The starting design was a 70-residue minibinder with two helices joined by a loop, and it had no clearly predicted position on its target, an anti-sigma factor antagonist from Pseudonocardiaceae. All structures and outcomes here reflect a model's prediction, not a laboratory measurement.

Target: MKVRTDDRPDAVVLGVDGEIDGLTAPRLRAAIDAAYEQLDGRPLVVDLTDVTFLGSPGLQVLLDSAREAVHHRGFETLRIVVDHTRPVVRPIELTGLDAVLTLFHSVTDALDG

Starting design: STVAYIEVAEPIVQERLRQKIAAVRGGAGAGMTRYERRDAIANIRLNALQELIWRYDKFEREEEAERRRQ

Predicted starting complex, target first:
Amino acid sequence: MKVRTDDRPDAVVLGVDGEIDGLTAPRLRAAIDAAYEQLDGRPLVVDLTDVTFLGSPGLQVLLDSAREAVHHRGFETLRIVVDHTRPVVRPIELTGLDAVLTLFHSVTDALDG
Amino acid sequence: STVAYIEVAEPIVQERLRQKIAAVRGGAGAGMTRYERRDAIANIRLNALQELIWRYDKFEREEEAERRRQ
């Protein structure tokens, strides 16, 4: 799993590729925590379009990040980009995480939102 | 499978979620400001999602343990 940080004037974008499981989820959590400390009023965009597997440890990281946004930063702070044709969308929808997090089809859409 | 397990557990959790939200919108929320009610509902949703993720994690661990025994 690789995490790429793009520190833009209008957002911090974390690009994630590979598998998010019990071995890799801590690295994603650390990247999100670091990004939250650098936002300066910008949204955080987590781009999952290149993620090939999303297990329960990954869902837990996304939920914890949503709790941080709700309790300390504002609902609009966290934006998630997924490819709705990929299997990783299914666990997000089945758990109802999409009811708490705004899902976008592309980074461009997430930045306009 | 993990997807099949979530499909069984989700309706139970969603029914409880629906009941808790309805209570906040009704009598239990009558003394709340609009802002307080919004936050209460958001927290109810987050807690329901946490429960589903715990069930999903437990199922994944049980499936993994069963594979190791075979």

Each step mutated the best design so far, called the parent, and was compared with it.

## Step 1: L49Q

Binder L49, in the second helix, became glutamine. Without a reliable pose, the leucine had no assignable contacts. The variant came out level with the parent and was set aside. It could not be confidently placed on the target either.

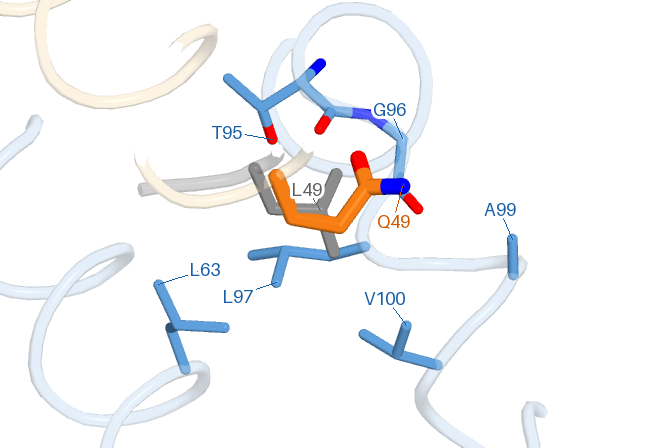
L49Q, with the old side chain gray, the new one orange, and target L63, T95, G96, L97, A99 and V100 blue. These views use one predicted model apiece and draw its polar contacts as dashes; the text goes by what most predictions agree on, which may be fewer bonds.

## Step 2: L49V

The same leucine, still without defined partners, became valine. This variant came out far ahead in the prediction and became the parent. The binder now had a definite pose, with V49 against target L63, T95, G96, L97 and V100. Valine is shorter than both leucine and glutamine, so this largely hydrophobic patch probably suits a compact, nonpolar side chain.

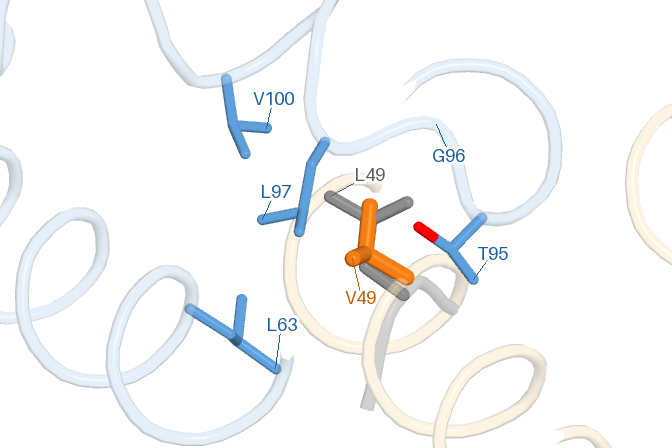
L49V beside target L63, T95, G96, L97 and V100.

## Step 3: I6M

In the binder's first helix, I6 rested on target L94 and was replaced by methionine. The prediction put the variant ahead, and M6 was kept. It too lay against L94, where its flexible, unbranched chain may fit more comfortably. Elsewhere, binder N43 gained a hydrogen bond to target H71, while binder V3 stopped packing against target R90.

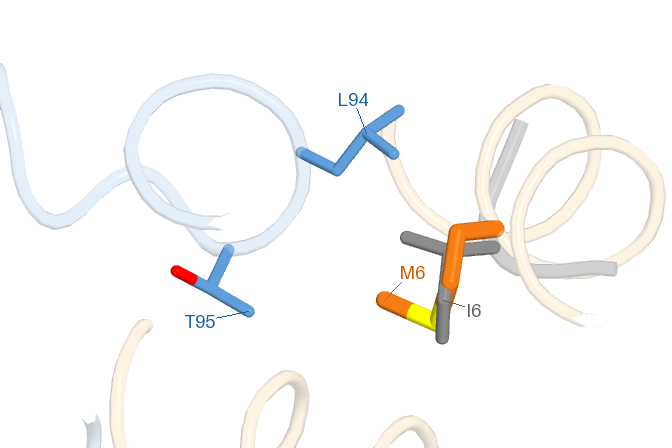
I6M beside target L94 and T95.

## Step 4: E10L and D39M

Two acidic binder residues became hydrophobic. E10, in the first helix, had only grazed target L94, and D39, in the second, had no steady partner. The pair came out ahead and was carried forward.

L10 now packed against L94, and M39 against target V70, H71 and F75, although packing was lost between binder V3 and target L94 and between binder I53 and target Q60. Covering more nonpolar surface probably helped, but neither mutation was tested alone.

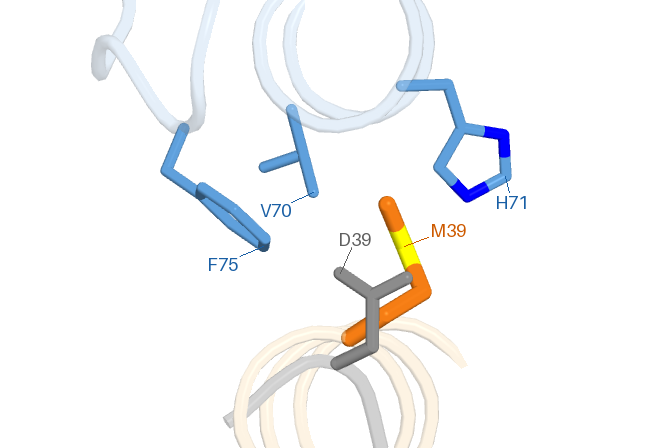
D39M beside target V70, H71 and F75.

## Step 5: G26E

Glutamate replaced G26, a residue in the binder's loop with no lasting target contact. The result was a tie, so glycine stayed. E26 found no partner either, which may explain why the added charge mattered little.

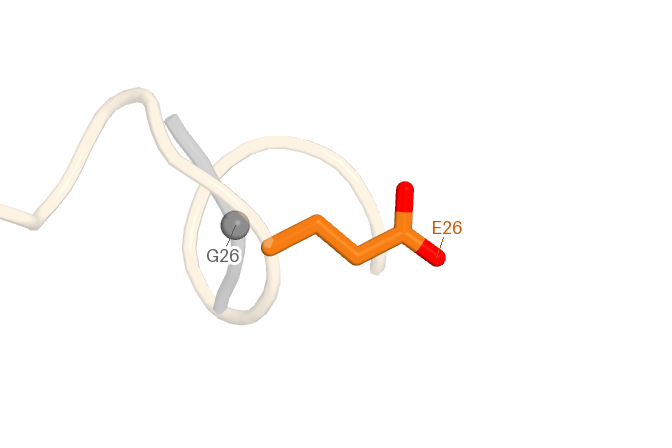
G26E, with no target residue near enough to draw.

## Step 6: A42E

Binder A42, which touched target F75 from the second helix, became glutamate. The variant finished neither ahead nor behind and was not kept. E42 reached target V70 as well as F75, so the site seemed to have room for a longer side chain without rewarding this one.

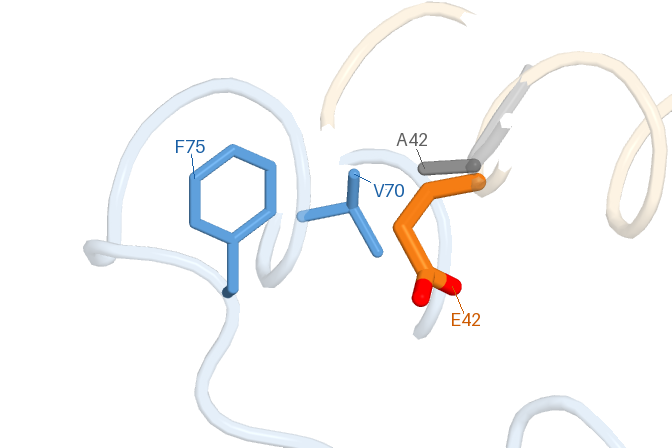
A42E beside target V70 and F75.

## Step 7: M6L

Leucine took the place of binder M6, which lay against target L94. It came out behind in the prediction, and methionine remained. L6 still met L94, so the contacts alone do not explain the difference. With both leucine and isoleucine trailing methionine, a longer, unbranched chain may fit best here.

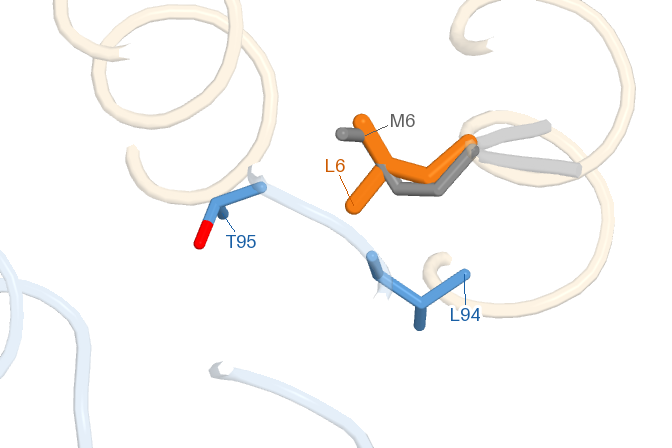
M6L beside target L94 and T95.

## Step 8: V3T, L17A and E60Q

In the binder's first helix, V3 had brushed target R90 and L94, and L17 had no steady contact. In the second, E60 had hydrogen-bonded to target S56, including its backbone. Mutated together to threonine, alanine and glutamine, they came out ahead, and all three mutations joined the parent.

T3 made the same glancing contacts and A17 made none, while binder Q60 kept a hydrogen bond to S56 but not to its backbone. These contacts do not account for the gain, and no single mutation can be credited.

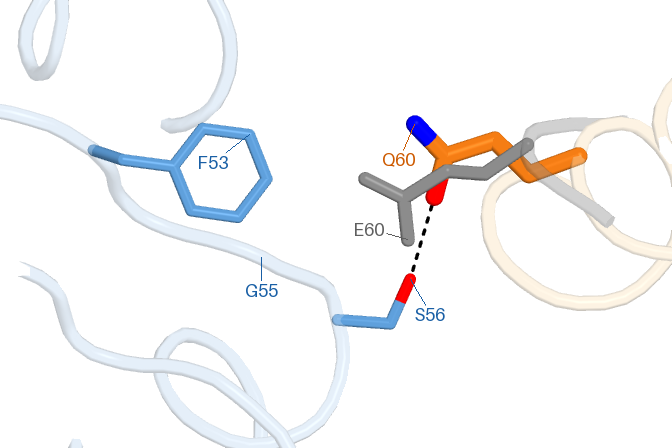
E60Q beside target F53, G55 and S56.

## Step 9: R38I and L52F

Along the binder's second helix, R38 had leaned on target F75 and L52 on target T95. Changing them to isoleucine and phenylalanine put the variant far behind, and both mutations were dropped.

The new residues kept those partners. Binder N47 gained a hydrogen bond to target R67, but binder L10 lost its packing against target L94. The bulky ring may have nudged the first helix away, though R38I could share the blame.

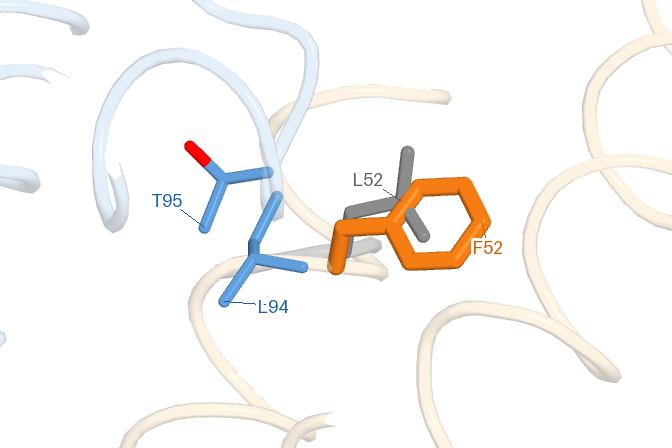
L52F beside target L94 and T95.

## Step 10: E7Q and D57S

This step neutralized two binder charges: E7, which formed a salt bridge with target R90, and D57, which sat against target S56. The variant fell behind in the prediction and was discarded. Q7 only skimmed target R90 and L94, and the shorter S57 hardly reached S56. Loosening either contact, or both, could have caused the decline.

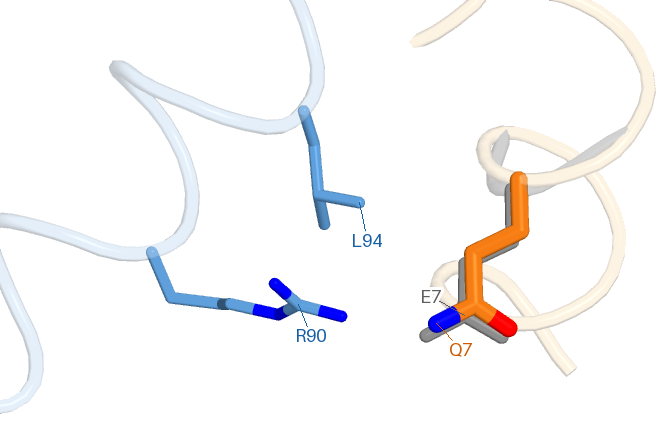
E7Q beside target R90 and L94.

## Step 11: E7L

Binder E7, the partner of target R90, was next mutated alone to leucine. The prediction placed it even with the parent, which kept E7. L7 gave up the salt bridge and packed against target L94, suggesting that a hydrophobic contact can stand in for the charge pair.

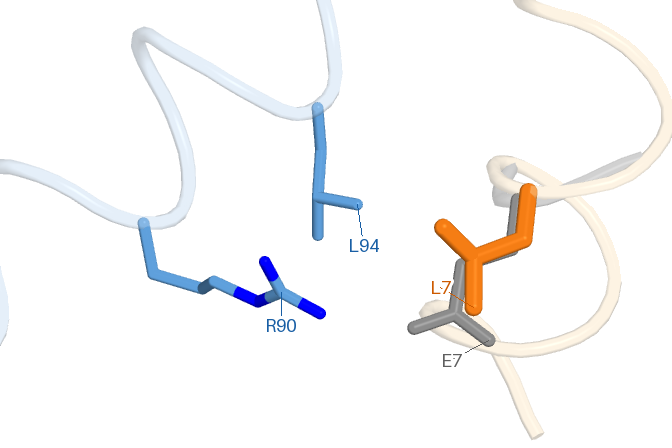
E7L beside target R90 and L94.

## Step 12: E7H and Y56A

Histidine replaced the salt-bridging binder E7, and alanine replaced binder Y56, which lay across target L59 and T95 from the second helix. The pair came out far behind and was not retained.

Neither new residue held a steady contact, and the pose shifted. Binder M6, M39 and I53 lost their packing against target L94, H71 and T95, respectively. Removing the large tyrosine ring plausibly took away an anchor, but its effect cannot be separated from the lost salt bridge.

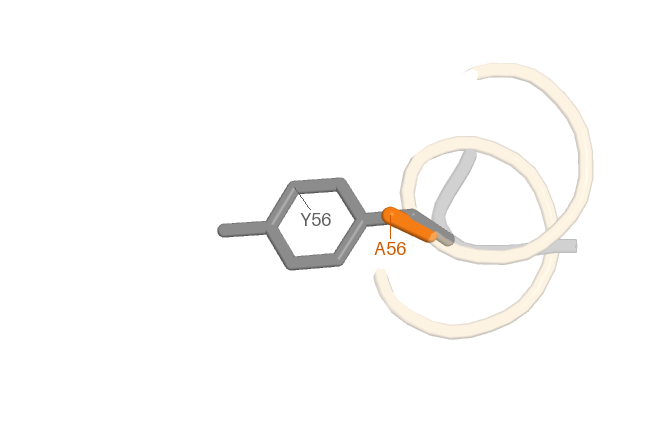
Y56A, with the old binder laid onto the new pose and no target residue near enough to draw.

## Step 13: T3F, R38K and I53R

Before these mutations, binder T3 lightly touched target R90 and L94, binder R38 rested on target F75, and binder I53 nestled among target L59, L63, T95 and L97. The variant landed far behind, leaving the parent unchanged.

The model could no longer settle on a pose. Putting a long, charged arginine into the mostly hydrophobic surroundings of I53 is the likeliest cause, although the other mutations may have contributed.

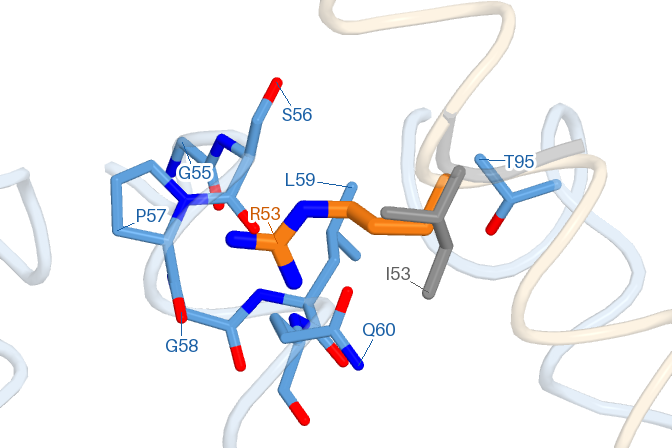
I53R, with the variant laid onto the parent's pose, near target S56, L59, Q60 and T95.

## Step 14: Q60K

Binder Q60, hydrogen-bonded to target S56, became lysine. The two designs came out about equal, and glutamine stayed. K60 made no persistent contact, so that hydrogen bond probably added little to predicted binding.

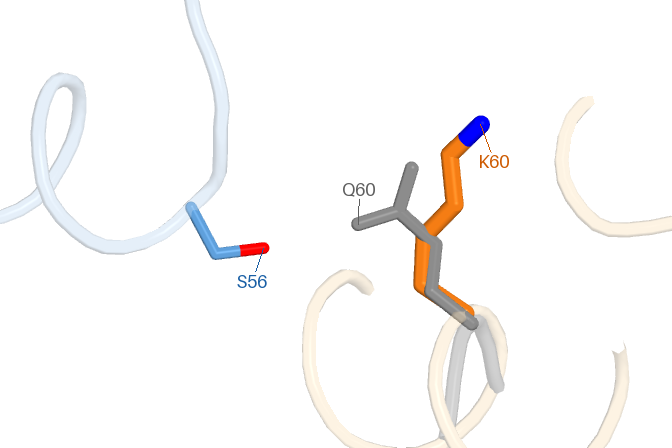
Binder Q60K beside target S56.

## Step 15: R38E

This mutation reversed the charge of binder R38, which lay against target F75. It drew level with the parent and was not adopted. E38 had no steady partner, and binder M39 also lost touch with F75, hinting that contact with this ring was dispensable.

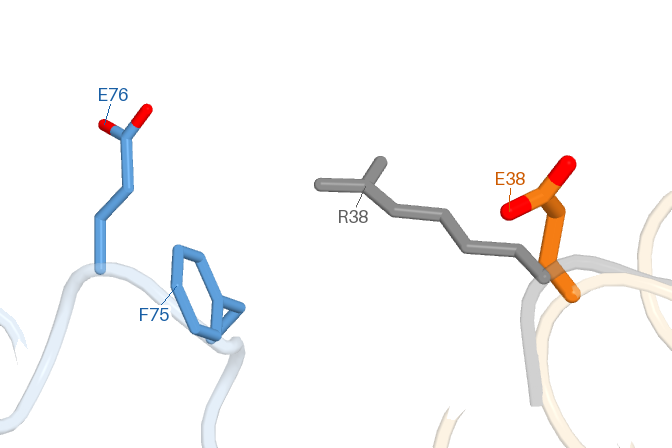
R38E beside target F75 and E76.

## Step 16: W54Y

Tyrosine replaced W54, a residue in the binder's second helix with no regular target contact. The prediction was essentially unchanged, and tryptophan remained. Y54 did not engage the target either, as expected for a position outside the interface.

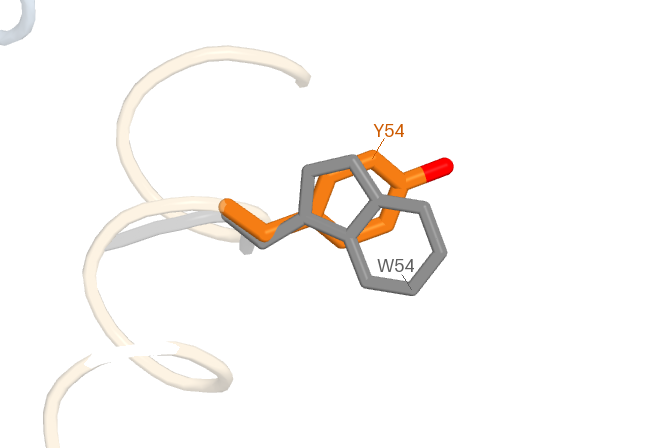
W54Y, with no target residue near enough to draw.

## The final design and what the target wants

The best design was the variant from step 8, carrying V3T, I6M, E10L, L17A, D39M, L49V and E60Q. It came out far ahead of the start, with a confidently predicted interface.

Final design: STTAYMEVALPIVQERARQKIAAVRGGAGAGMTRYERRMAIANIRLNAVQELIWRYDKFQREEEAERRRQ

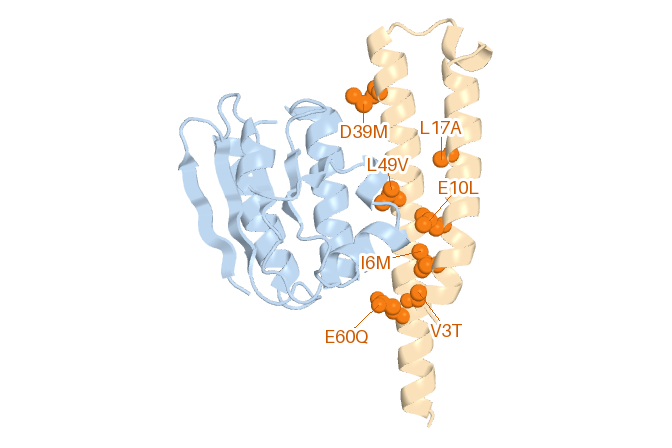
The final complex, with the target pale blue, the binder pale orange and side chains that differ from the start as orange spheres.

The predictions favor a helix that lays nonpolar side chains over target L59, L63, T95, L97 and V100. Binder L46, V49, L52, I53 and Y56 formed this core, and the clearest preference was for compact valine over leucine or glutamine at position 49.

Beside the core, they favor covering target L94 from the binder's first helix, with methionine rather than a branched residue at position 6. Binder L10 on the same patch and M39 against target V70, H71 and F75 helped as a pair. Polar contacts completed the interface, with binder N43 and Q50 hydrogen-bonding to target H71 and Q60, though neither was tested by mutation. Binder position 7 accepted either a salt-bridging glutamate or a hydrophobic leucine, and positions 26, 38, 42, 54 and 60 each tolerated a substitution.

The changes to avoid appear to be extra bulk at binder position 52, charge at 53, a small residue at 56, and weakening the contacts at 7 and 57 together. Each of these warnings comes from combined mutations, so they are less certain than the preferences at 6 and 49.